The target is bacterial translation initiation factor IF-1: MSRDDLIQLDGTVVEVLTDGNFKVETDTGQALLARLAGKLRKFRIRVILGDRVTVGVSPYDPSHGLILHRHREDNRGPAGPPPRRGNRR

The starting nanobody, numbered sequentially along its chain, is: QVQLVESGGGLVQAGDSLRLSCAASGRTSSILAMGWFRQAPGKERERVASINVQNGRTDYADSVKGRFTISRDNAKRTLYLQMNTLKPEDTAVYYCAALFSDLRVYWGQGTQVTVSS

Here is the predicted structure of the unmutated complex.
Amino acid sequence: MSRDDLIQLDGTVVEVLTDGNFKVETDTGQALLARLAGKLRKFRIRVILGDRVTVGVSPYDPSHGLILHRHREDNRGPAGPPPRRGNRR
Amino acid sequence: QVQLVESGGGLVQAGDSLRLSCAASGRTSSILAMGWFRQAPGKERERVASINVQNGRTDYADSVKGRFTISRDNAKRTLYLQMNTLKPEDTAVYYCAALFSDLRVYWGQGTQVTVSS
């Protein structure tokens, strides 16, 4: 599955699994199993429970995908502390 | 049941434009995303462009950025691909695809685009 074959969806990480897998729930309720794309691993982007993400899915196996981007609610930075809910400093 | 029917393909010269259409019929209320894919002879099918139906975000293959535009008309349940500045490398069968809320993907029959130099 190459990055050029992916359809992009938005969702939320609802479970962090073993071996670098994540369960992502799309904005309309679909559950996907996803791994970090190489770009995110290269830039050491940490993805945790509750993060908003863009997931690329193959049209040939759309229940599995790659997390392509982590969306930011605030300025937490890559590989930083867990996000804070609702707080601004 | 969903059917996707492409139209608008043809034989054109390098530099020309074409507009592909994909008419969706049947039960279309649960489409999450749609896209255009293409397959040249002897190559794997590749994504050309996609659109997230929920928020309208588009994404393009690097090879077509700035030349192709994907769009959708929700009222007519039609997906479009405007292809400008066509090159011989764009020669392929172009397929419309739709990803549904049950994570099934439906494909159209394909439409041939041939760009001569």
């Amino acid at each position: 599955m190459s990055r050029d074959d992916l359809i992009q969806l938005d969702g939320t990480v609802v479970e962090v699994l073993t071996d670098g897998n994540f369960k992502v729930e799309t904005d309309t309720g679909q559950a996907l199993l996803a791994r970090l794309a190489g770009k995110l691993r290269k830039f050491r982007i940490r993805v945790i429970l509750g993060d908003r993400v863009t997931v690329g899915v193959s049209p040939y196996d759309p229940s599995h995908g790659l997390i392509l981007h982590r969306h930011r609610e605030d300025n937490r930075g890559p590989a930083g502390p867990p996000p804070r809910r609702g707080n601004r400093r | 049941q969903v059917q996707l029917v492409e139209s608008g393909g043809g034989l054109v010269q390098a530099g020309d434009s074409l507009r592909l259409s994909c008419a969706a019929s049947g039960r279309t209320s649960s489409i999450l995303a749609m896209g255009w894919f293409r397959q040249a002879p002897g190559k794997e099918r590749e994504r050309v462009a996609s659109i997230n139906v929920q928020n309208g975000r588009t994404d393009y293959a690097d090879s077509v950025k700035g030349r192709f535009t994907i769009s959708r008309d929700n009222a007519k349940r039609t997906l479009y691909l405007q292809m400008n500045t066509l090159k011989p490398e764009d020669t392929a069968v172009y397929y419309c695809a739709a990803l549904f809320s049950d994570l099934r993907v439906y494909w159209g029959q394909g439409t041939q685009v041939t760009v001569s130099s």

All structures and binding effects described here are computed, and none has been measured.

What does L32I/S101Q/V105T do to the starting design? The binder's Leu32, in CDR1, rests against target Leu9, Thr28 and Gln30. In CDR3, the Ser101 backbone hydrogen-bonds to target Gln30, and Val105 touches target Pro59 and Pro62.

The variant ranks better and becomes the working design. Ile32 and Gln101 keep the old contacts, Thr105 trades Pro62 for a hydrogen bond to the Pro59 backbone, and binder Gln54 reaches target Asp27. The new bond may help, but this trial cannot separate the swaps.

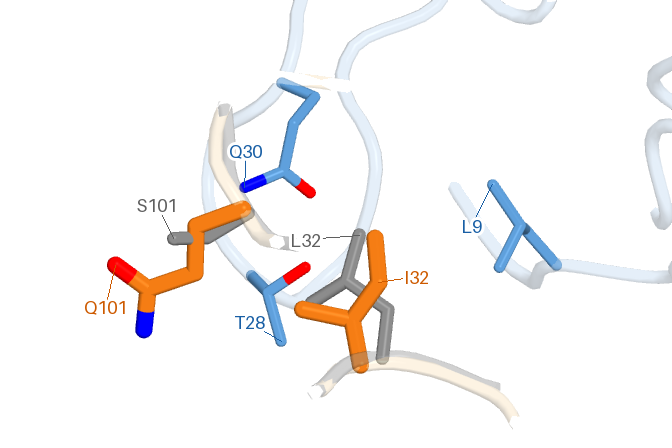
L32I and S101Q near target Leu9, Thr28 and Gln30, with old side chains gray, new ones orange and target residues blue. In every panel, a dashed line is a polar contact in that particular model; the description keeps to bonds found in a majority of the models.

How does I32V/D59S/L103Q fare? Binder Ile32 touches target Leu9, Thr28 and Gln30, Asp59 in CDR2 hydrogen-bonds to target Gln8, and Leu103 in CDR3 lies against target Gln30, Leu32, Pro62 and Ser63.

Predicted affinity falls sharply. Binder Val32 and Leu99 both lose target Leu9, and Ser59 only grazes Gln8. Gln103 bonds to the target's Ala31 backbone but leaves its Leu32, while binder Ser50 gains target Ile7. Lost hydrophobic contact is a plausible cause, though no single swap can be blamed.

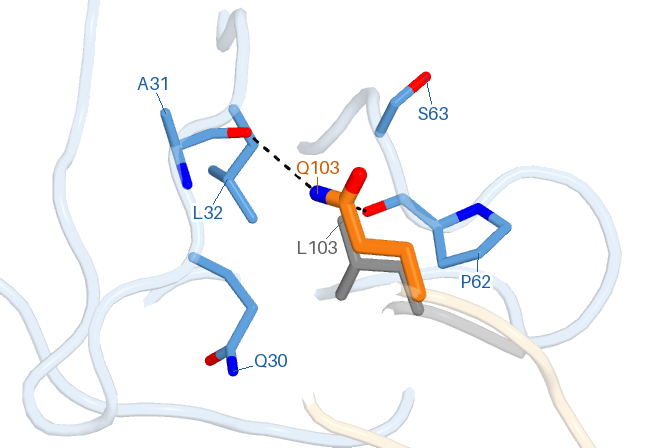
L103Q among target Gln30, Ala31, Leu32, Pro62 and Ser63.

What happens with R57K, at a CDR2 arginine that forms a salt bridge with target Asp10?

Predicted binding is essentially unchanged, and Arg57 stays. Lysine lies against Asp10 and preserves the salt bridge, so either long, positive side chain seems to serve.

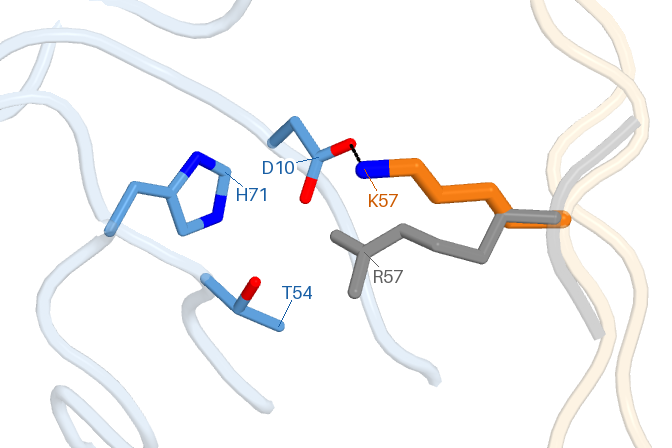
R57K beside target Asp10, Thr54 and His71.

What follows from T105N, where the binder's threonine touches target Pro59 and bonds to its backbone?

The design ranks far worse, and the prediction cannot place it reliably on the target. Asparagine can also donate hydrogen bonds, so polarity alone appears insufficient. Threonine's compact, branched shape may matter too.

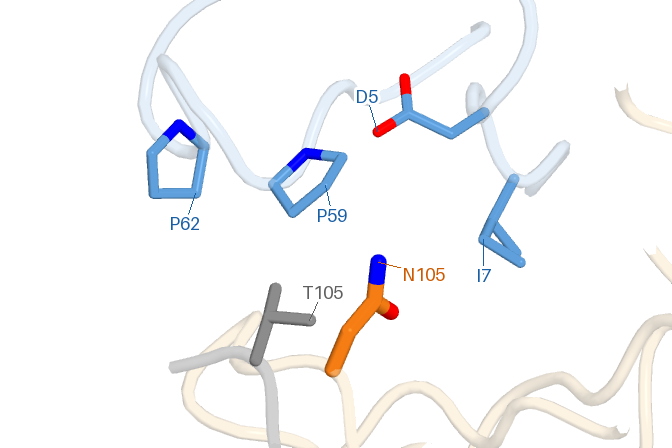
T105N with target Asp5, Ile7, Pro59 and Pro62.

How does R57L compare, replacing the binder arginine that pairs with target Asp10?

It comes out far behind in the prediction, with no dependable binding arrangement. Leucine cannot form the salt bridge, and it may also shield the acidic group from water without offering it a polar partner.

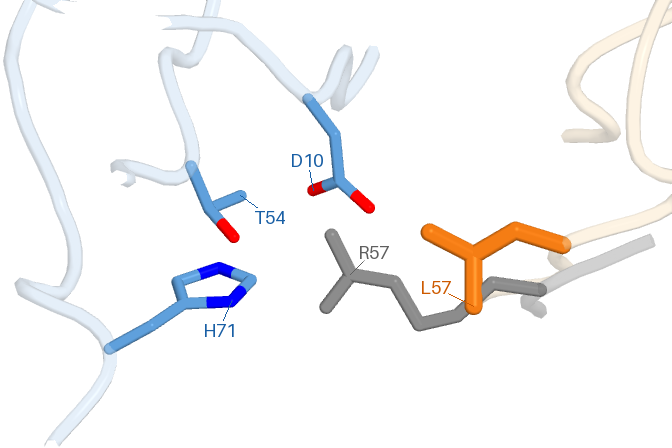
R57L near target Asp10, Thr54 and His71.

What is the effect of S50T, at a CDR2 serine that only brushes target Ile7 and Gln8?

The swap is predicted to stabilize the complex and joins the working design. Thr50 now sits against Ile7. Its extra methyl group probably fills a small gap beside that hydrophobic side chain while preserving the hydroxyl.

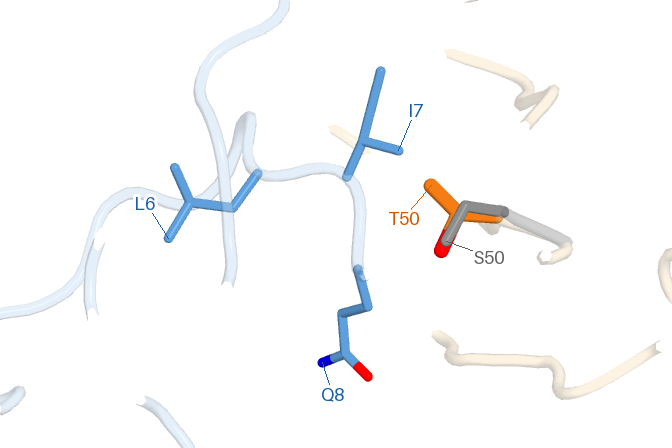
S50T alongside target Leu6, Ile7 and Gln8.

What does R104K do at a CDR3 position with no lasting target contact?

The variant ranks about the same, so Arg104 remains. Lysine makes no lasting contact either, and keeping the same charge outside the interface presumably alters little.

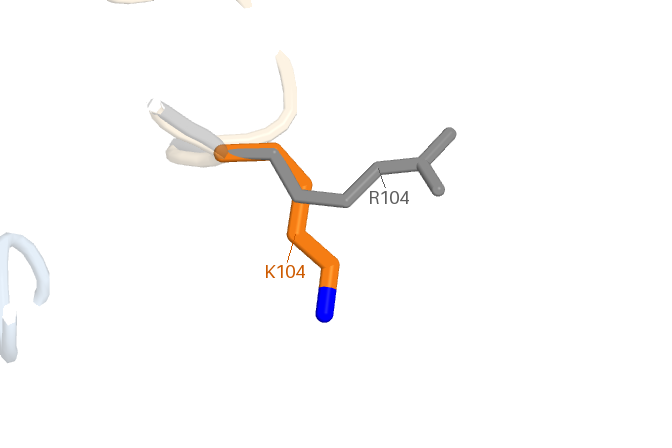
R104K, with no target residue near enough to show.

How does I32L/A33G/Q101S perform? In CDR1, Ile32 contacts target Leu9, Thr28 and Gln30, and Ala33 skims target Ile7 and Leu9. The backbone of binder Gln101 bonds to target Gln30.

Predicted binding is reduced. Binder Leu32 keeps the same partners, but Gly33 brushes only Ile7, and Ser101 lacks the bond. Binder Leu99 gains target Val57, while Phe37, Arg47 and Leu103 lose their respective contacts with target Ile7, Leu6 and Pro62. Glycine might loosen the binding surface, but its effect cannot be separated from the two reversions.

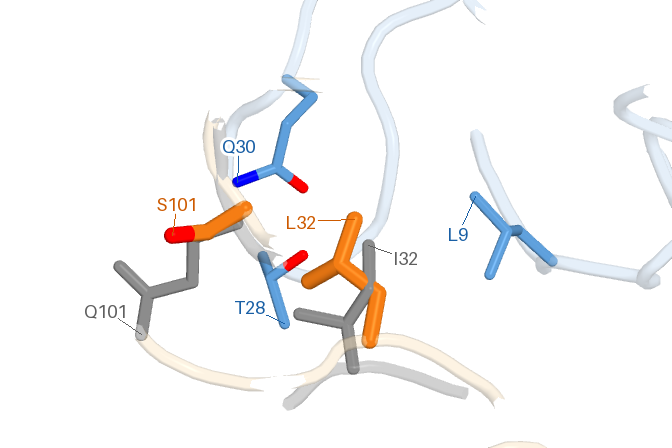
I32L and Q101S beside target Leu9, Thr28 and Gln30.

What comes of N55E/L99Y/T105K? Asn55 in CDR2 hydrogen-bonds to target Asp10. In CDR3, Leu99 nestles among target Ile7, Leu9 and Pro62, and Thr105 bonds to the target's Pro59 backbone.

The combination ranks far worse and yields no trustworthy model of the complex. Glutamate could repel Asp10, tyrosine could crowd the hydrophobic patch, and lysine could be too long for threonine's bond. Any of these might contribute.

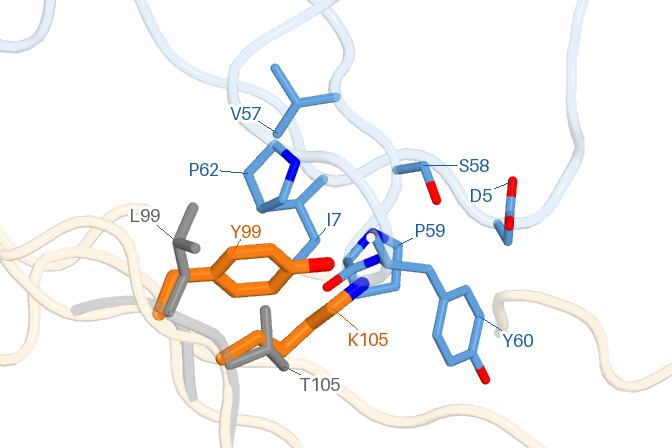
L99Y and T105K laid onto the earlier design's pose, near target Ile7, Val57, Pro59 and Pro62.

What does D102S do at a CDR3 aspartate that has no persistent target partner?

Predicted affinity rises, and Ser102 is carried forward. Serine has no persistent partner either, although binder Arg57 gains a hydrogen bond to target Gln8. The local contacts do not explain the improvement.

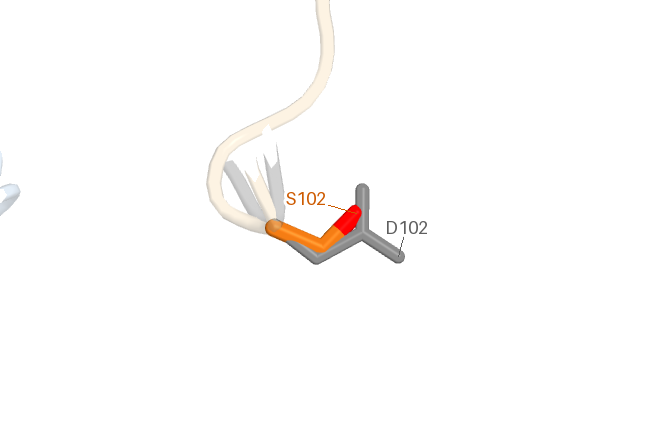
D102S, with no target residue close enough to draw.

How does R57W fare, now that the binder's arginine engages both Gln8 and Asp10 of the target?

It is predicted to destabilize the complex severely, leaving the binder's placement uncertain. Together with the leucine result, this suggests that a bulky hydrophobic side chain is poorly suited to this polar spot.

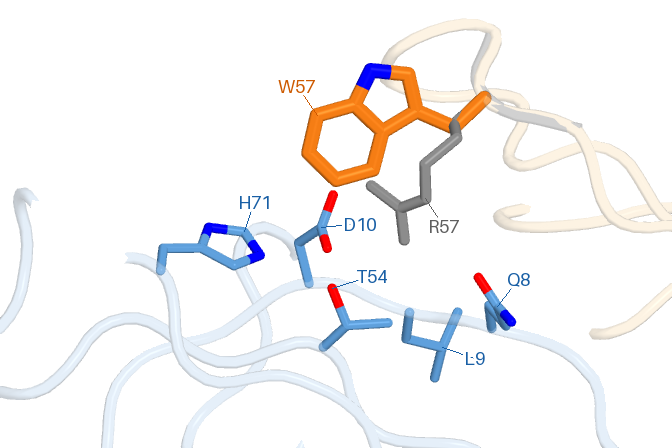
R57W laid onto the earlier design's pose, near target Gln8, Asp10, Thr54 and His71.

And what of R57G, at the same binder arginine that bonds to target Gln8 and Asp10?

The prediction is about level, and the working design keeps arginine. Gly57 makes no stable target contact, so the salt bridge appears dispensable in this design. Leucine and tryptophan therefore probably suffer more from the bulk they introduce than from the charge they remove.

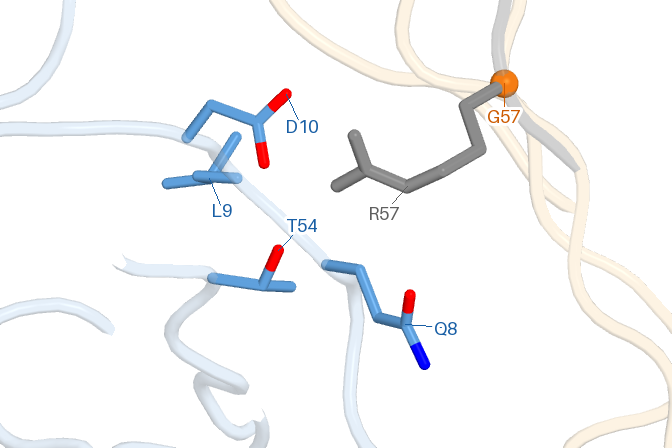
R57G with target Gln8, Leu9, Asp10 and Thr54.

What happens when T105V restores the starting residue, replacing the threonine that touches target Pro59 and bonds to its backbone?

Predicted binding is greatly reduced. Valine still touches Pro59 but cannot make the hydrogen bond. Since the two side chains are nearly the same shape, this points to the hydroxyl as important and suggests that V105T contributes to the first trial's gain.

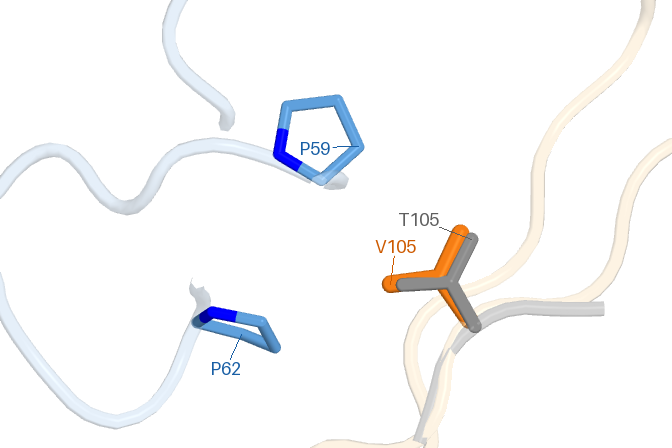
T105V next to target Pro59 and Pro62.

What is the effect of N55R, at the CDR2 asparagine that hydrogen-bonds to target Asp10?

It comes out ahead in the prediction and enters the working design. Arg55 lies along Asp10 and forms a salt bridge with target Asp27, despite approaching the target's positive Arg52. Binder Asn52 gains hydrogen bonds to target Asp10 and the Gln8 backbone, and binder Gln54 meets target Leu9, while Arg57 gives up its Gln8 bond. The salt bridge and richer CDR2 network likely outweigh the repulsion.

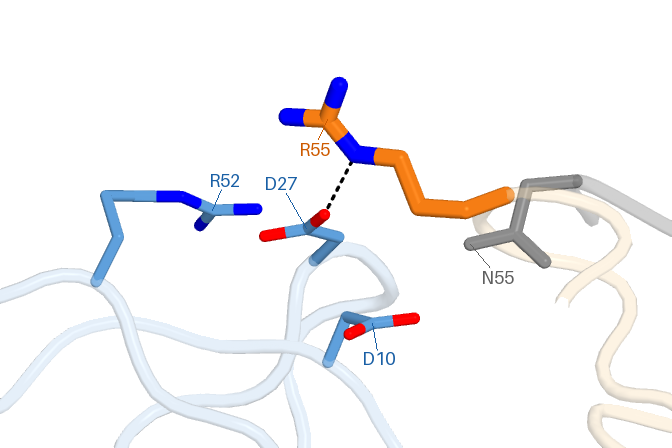
N55R among target Asp10, Asp27 and Arg52.

How does T105R compare, at the binder threonine bonded to the target's Pro59 backbone?

Predicted affinity falls steeply, and no reliable complex emerges. Arginine is probably too long for this site. Every alternative tried here is consistent with a need for a small side chain bearing a well-placed hydroxyl.

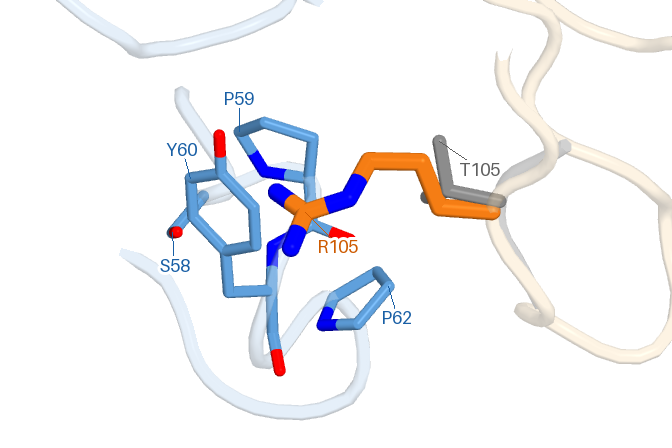
T105R laid onto the earlier design's pose, beside target Ser58, Pro59, Tyr60 and Pro62.

What follows from R55H, where the binder's arginine touches target Asp10 and pairs with Asp27, close to Arg52?

The variant ranks far worse. Histidine touches Asp27 and hydrogen-bonds to it, but the salt bridge and Asp10 contact disappear. Binder Asn52 loses its bonds, and Gln54 leaves target Leu9. Histidine is shorter and mostly neutral, so arginine's reach and charge may both matter.

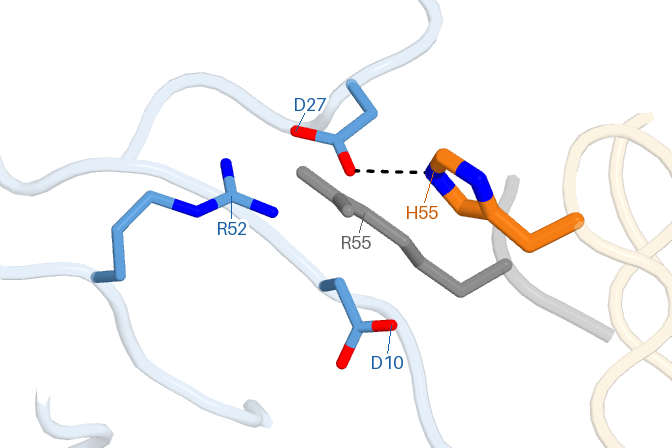
R55H near target Asp10, Asp27 and Arg52.

What does R57N do, with the binder's arginine now forming a salt bridge to target Asp10 and a hydrogen bond to target Thr54?

It lands far behind in the prediction. Asn57 scarcely reaches Asp10, binder Asn52 loses its bonds to Gln8 and Asp10, and framework Arg47 no longer rests on target Asp4. Given the glycine result, lost charge alone is an incomplete explanation. Asparagine may disturb its neighbors, or Arg57 may matter more once Arg55 is present.

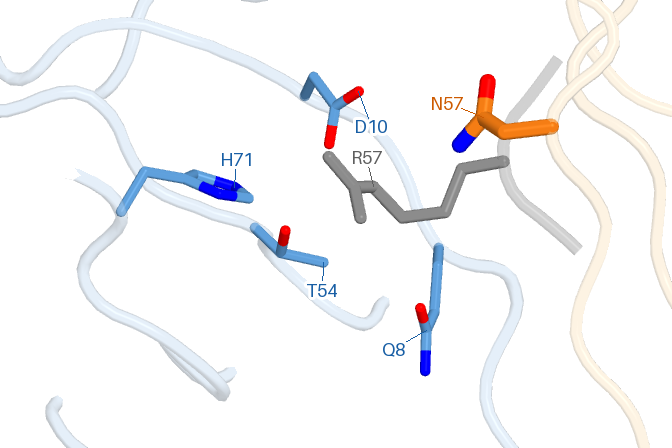
R57N beside target Gln8, Asp10, Thr54 and His71.

How does L103Y perform, at the CDR3 leucine that contacts target Gln30, Leu32, Pro62 and Ser63?

The swap is predicted to destabilize the complex strongly. Tyrosine bonds to the target's Ala31 backbone but loses its Leu32, just as glutamine does. Binder Gln101 settles against target Gln30, while framework Phe37 loses target Ile7. The added hydrogen bond apparently cannot replace leucine's hydrophobic fit.

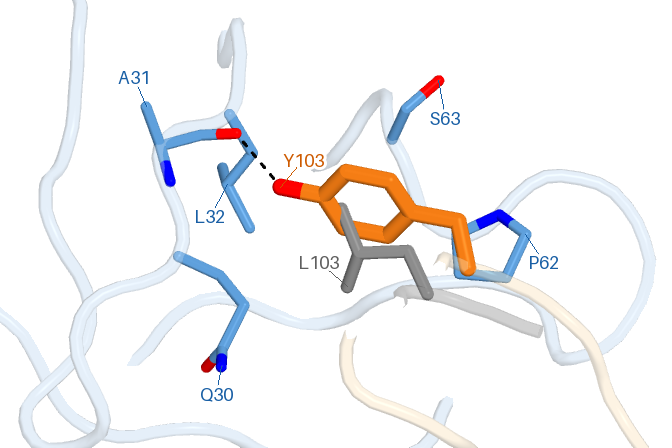
L103Y with target Gln30, Ala31, Leu32, Pro62 and Ser63.

What comes of I32W, at the CDR1 isoleucine lying against target Leu9, Thr28 and Gln30?

Predicted binding is much reduced. Tryptophan touches target Leu9, Thr26, Gln30 and Leu32 and hydrogen-bonds to Thr26 and Thr28, and binder Leu99 gains target Val57. However, binder Gln54 loses target Leu9 and Thr26, and Leu103 loses target Gln30. The large ring seems to make its contacts at its neighbors' expense.

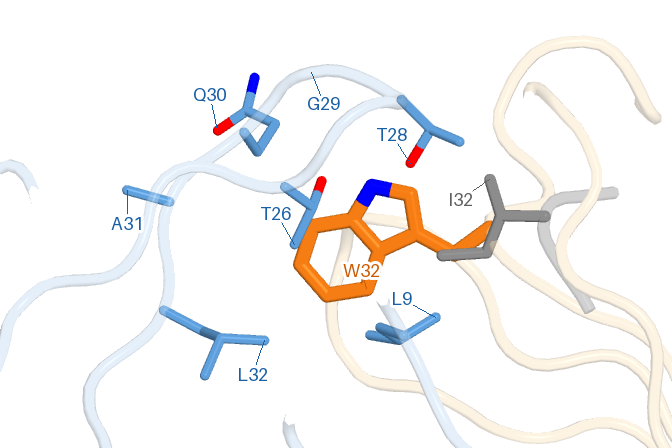
I32W among target Leu9, Thr26, Thr28, Gln30 and Leu32.

The best design overall carries L32I/S50T/N55R/S101Q/D102S/V105T and ranks far better than the start, with a confidently predicted interface: QVQLVESGGGLVQAGDSLRLSCAASGRTSSIIAMGWFRQAPGKERERVATINVQRGRTDYADSVKGRFTISRDNAKRTLYLQMNTLKPEDTAVYYCAALFQSLRTYWGQGTQVTVSS

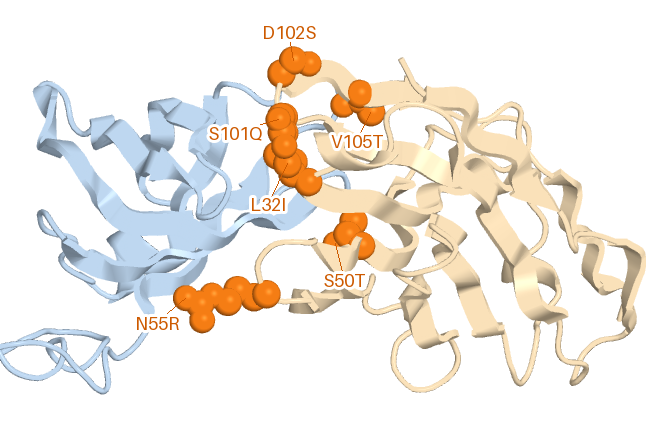
The whole final complex, with the target pale blue, the binder pale orange and side chains that differ from the start as orange spheres.

Against this target, the predictions favor medium-sized hydrophobic side chains at binder positions 32, 99 and 103, together covering target Ile7, Leu9, Gln30, Leu32 and Pro62. Binder Thr50 adds contact with Ile7. The framework residues, never varied here, extend the interface: Phe37 meets target Ile7 and Pro59, Trp107 meets Pro59 and Tyr60, and Arg47 meets Asp4 and Asp5.

For polar contacts, they favor threonine at binder position 105, bonding to the target's Pro59 backbone, and arginine at 55, reaching target Asp10 and Asp27. Binder Asn52, Gln54 and Asp59 supply hydrogen bonds around target Gln8, Asp10, Thr26 and Thr28. Arginine is the safest choice at binder position 57, although lysine and glycine match it in earlier designs.

The predictions argue against hydrophobic bulk or asparagine at 57, histidine at 55, large aromatic rings at 32 or 103, and each tested replacement of Thr105. A swap that adds contacts of its own can still lower predicted affinity when its neighbors lose theirs.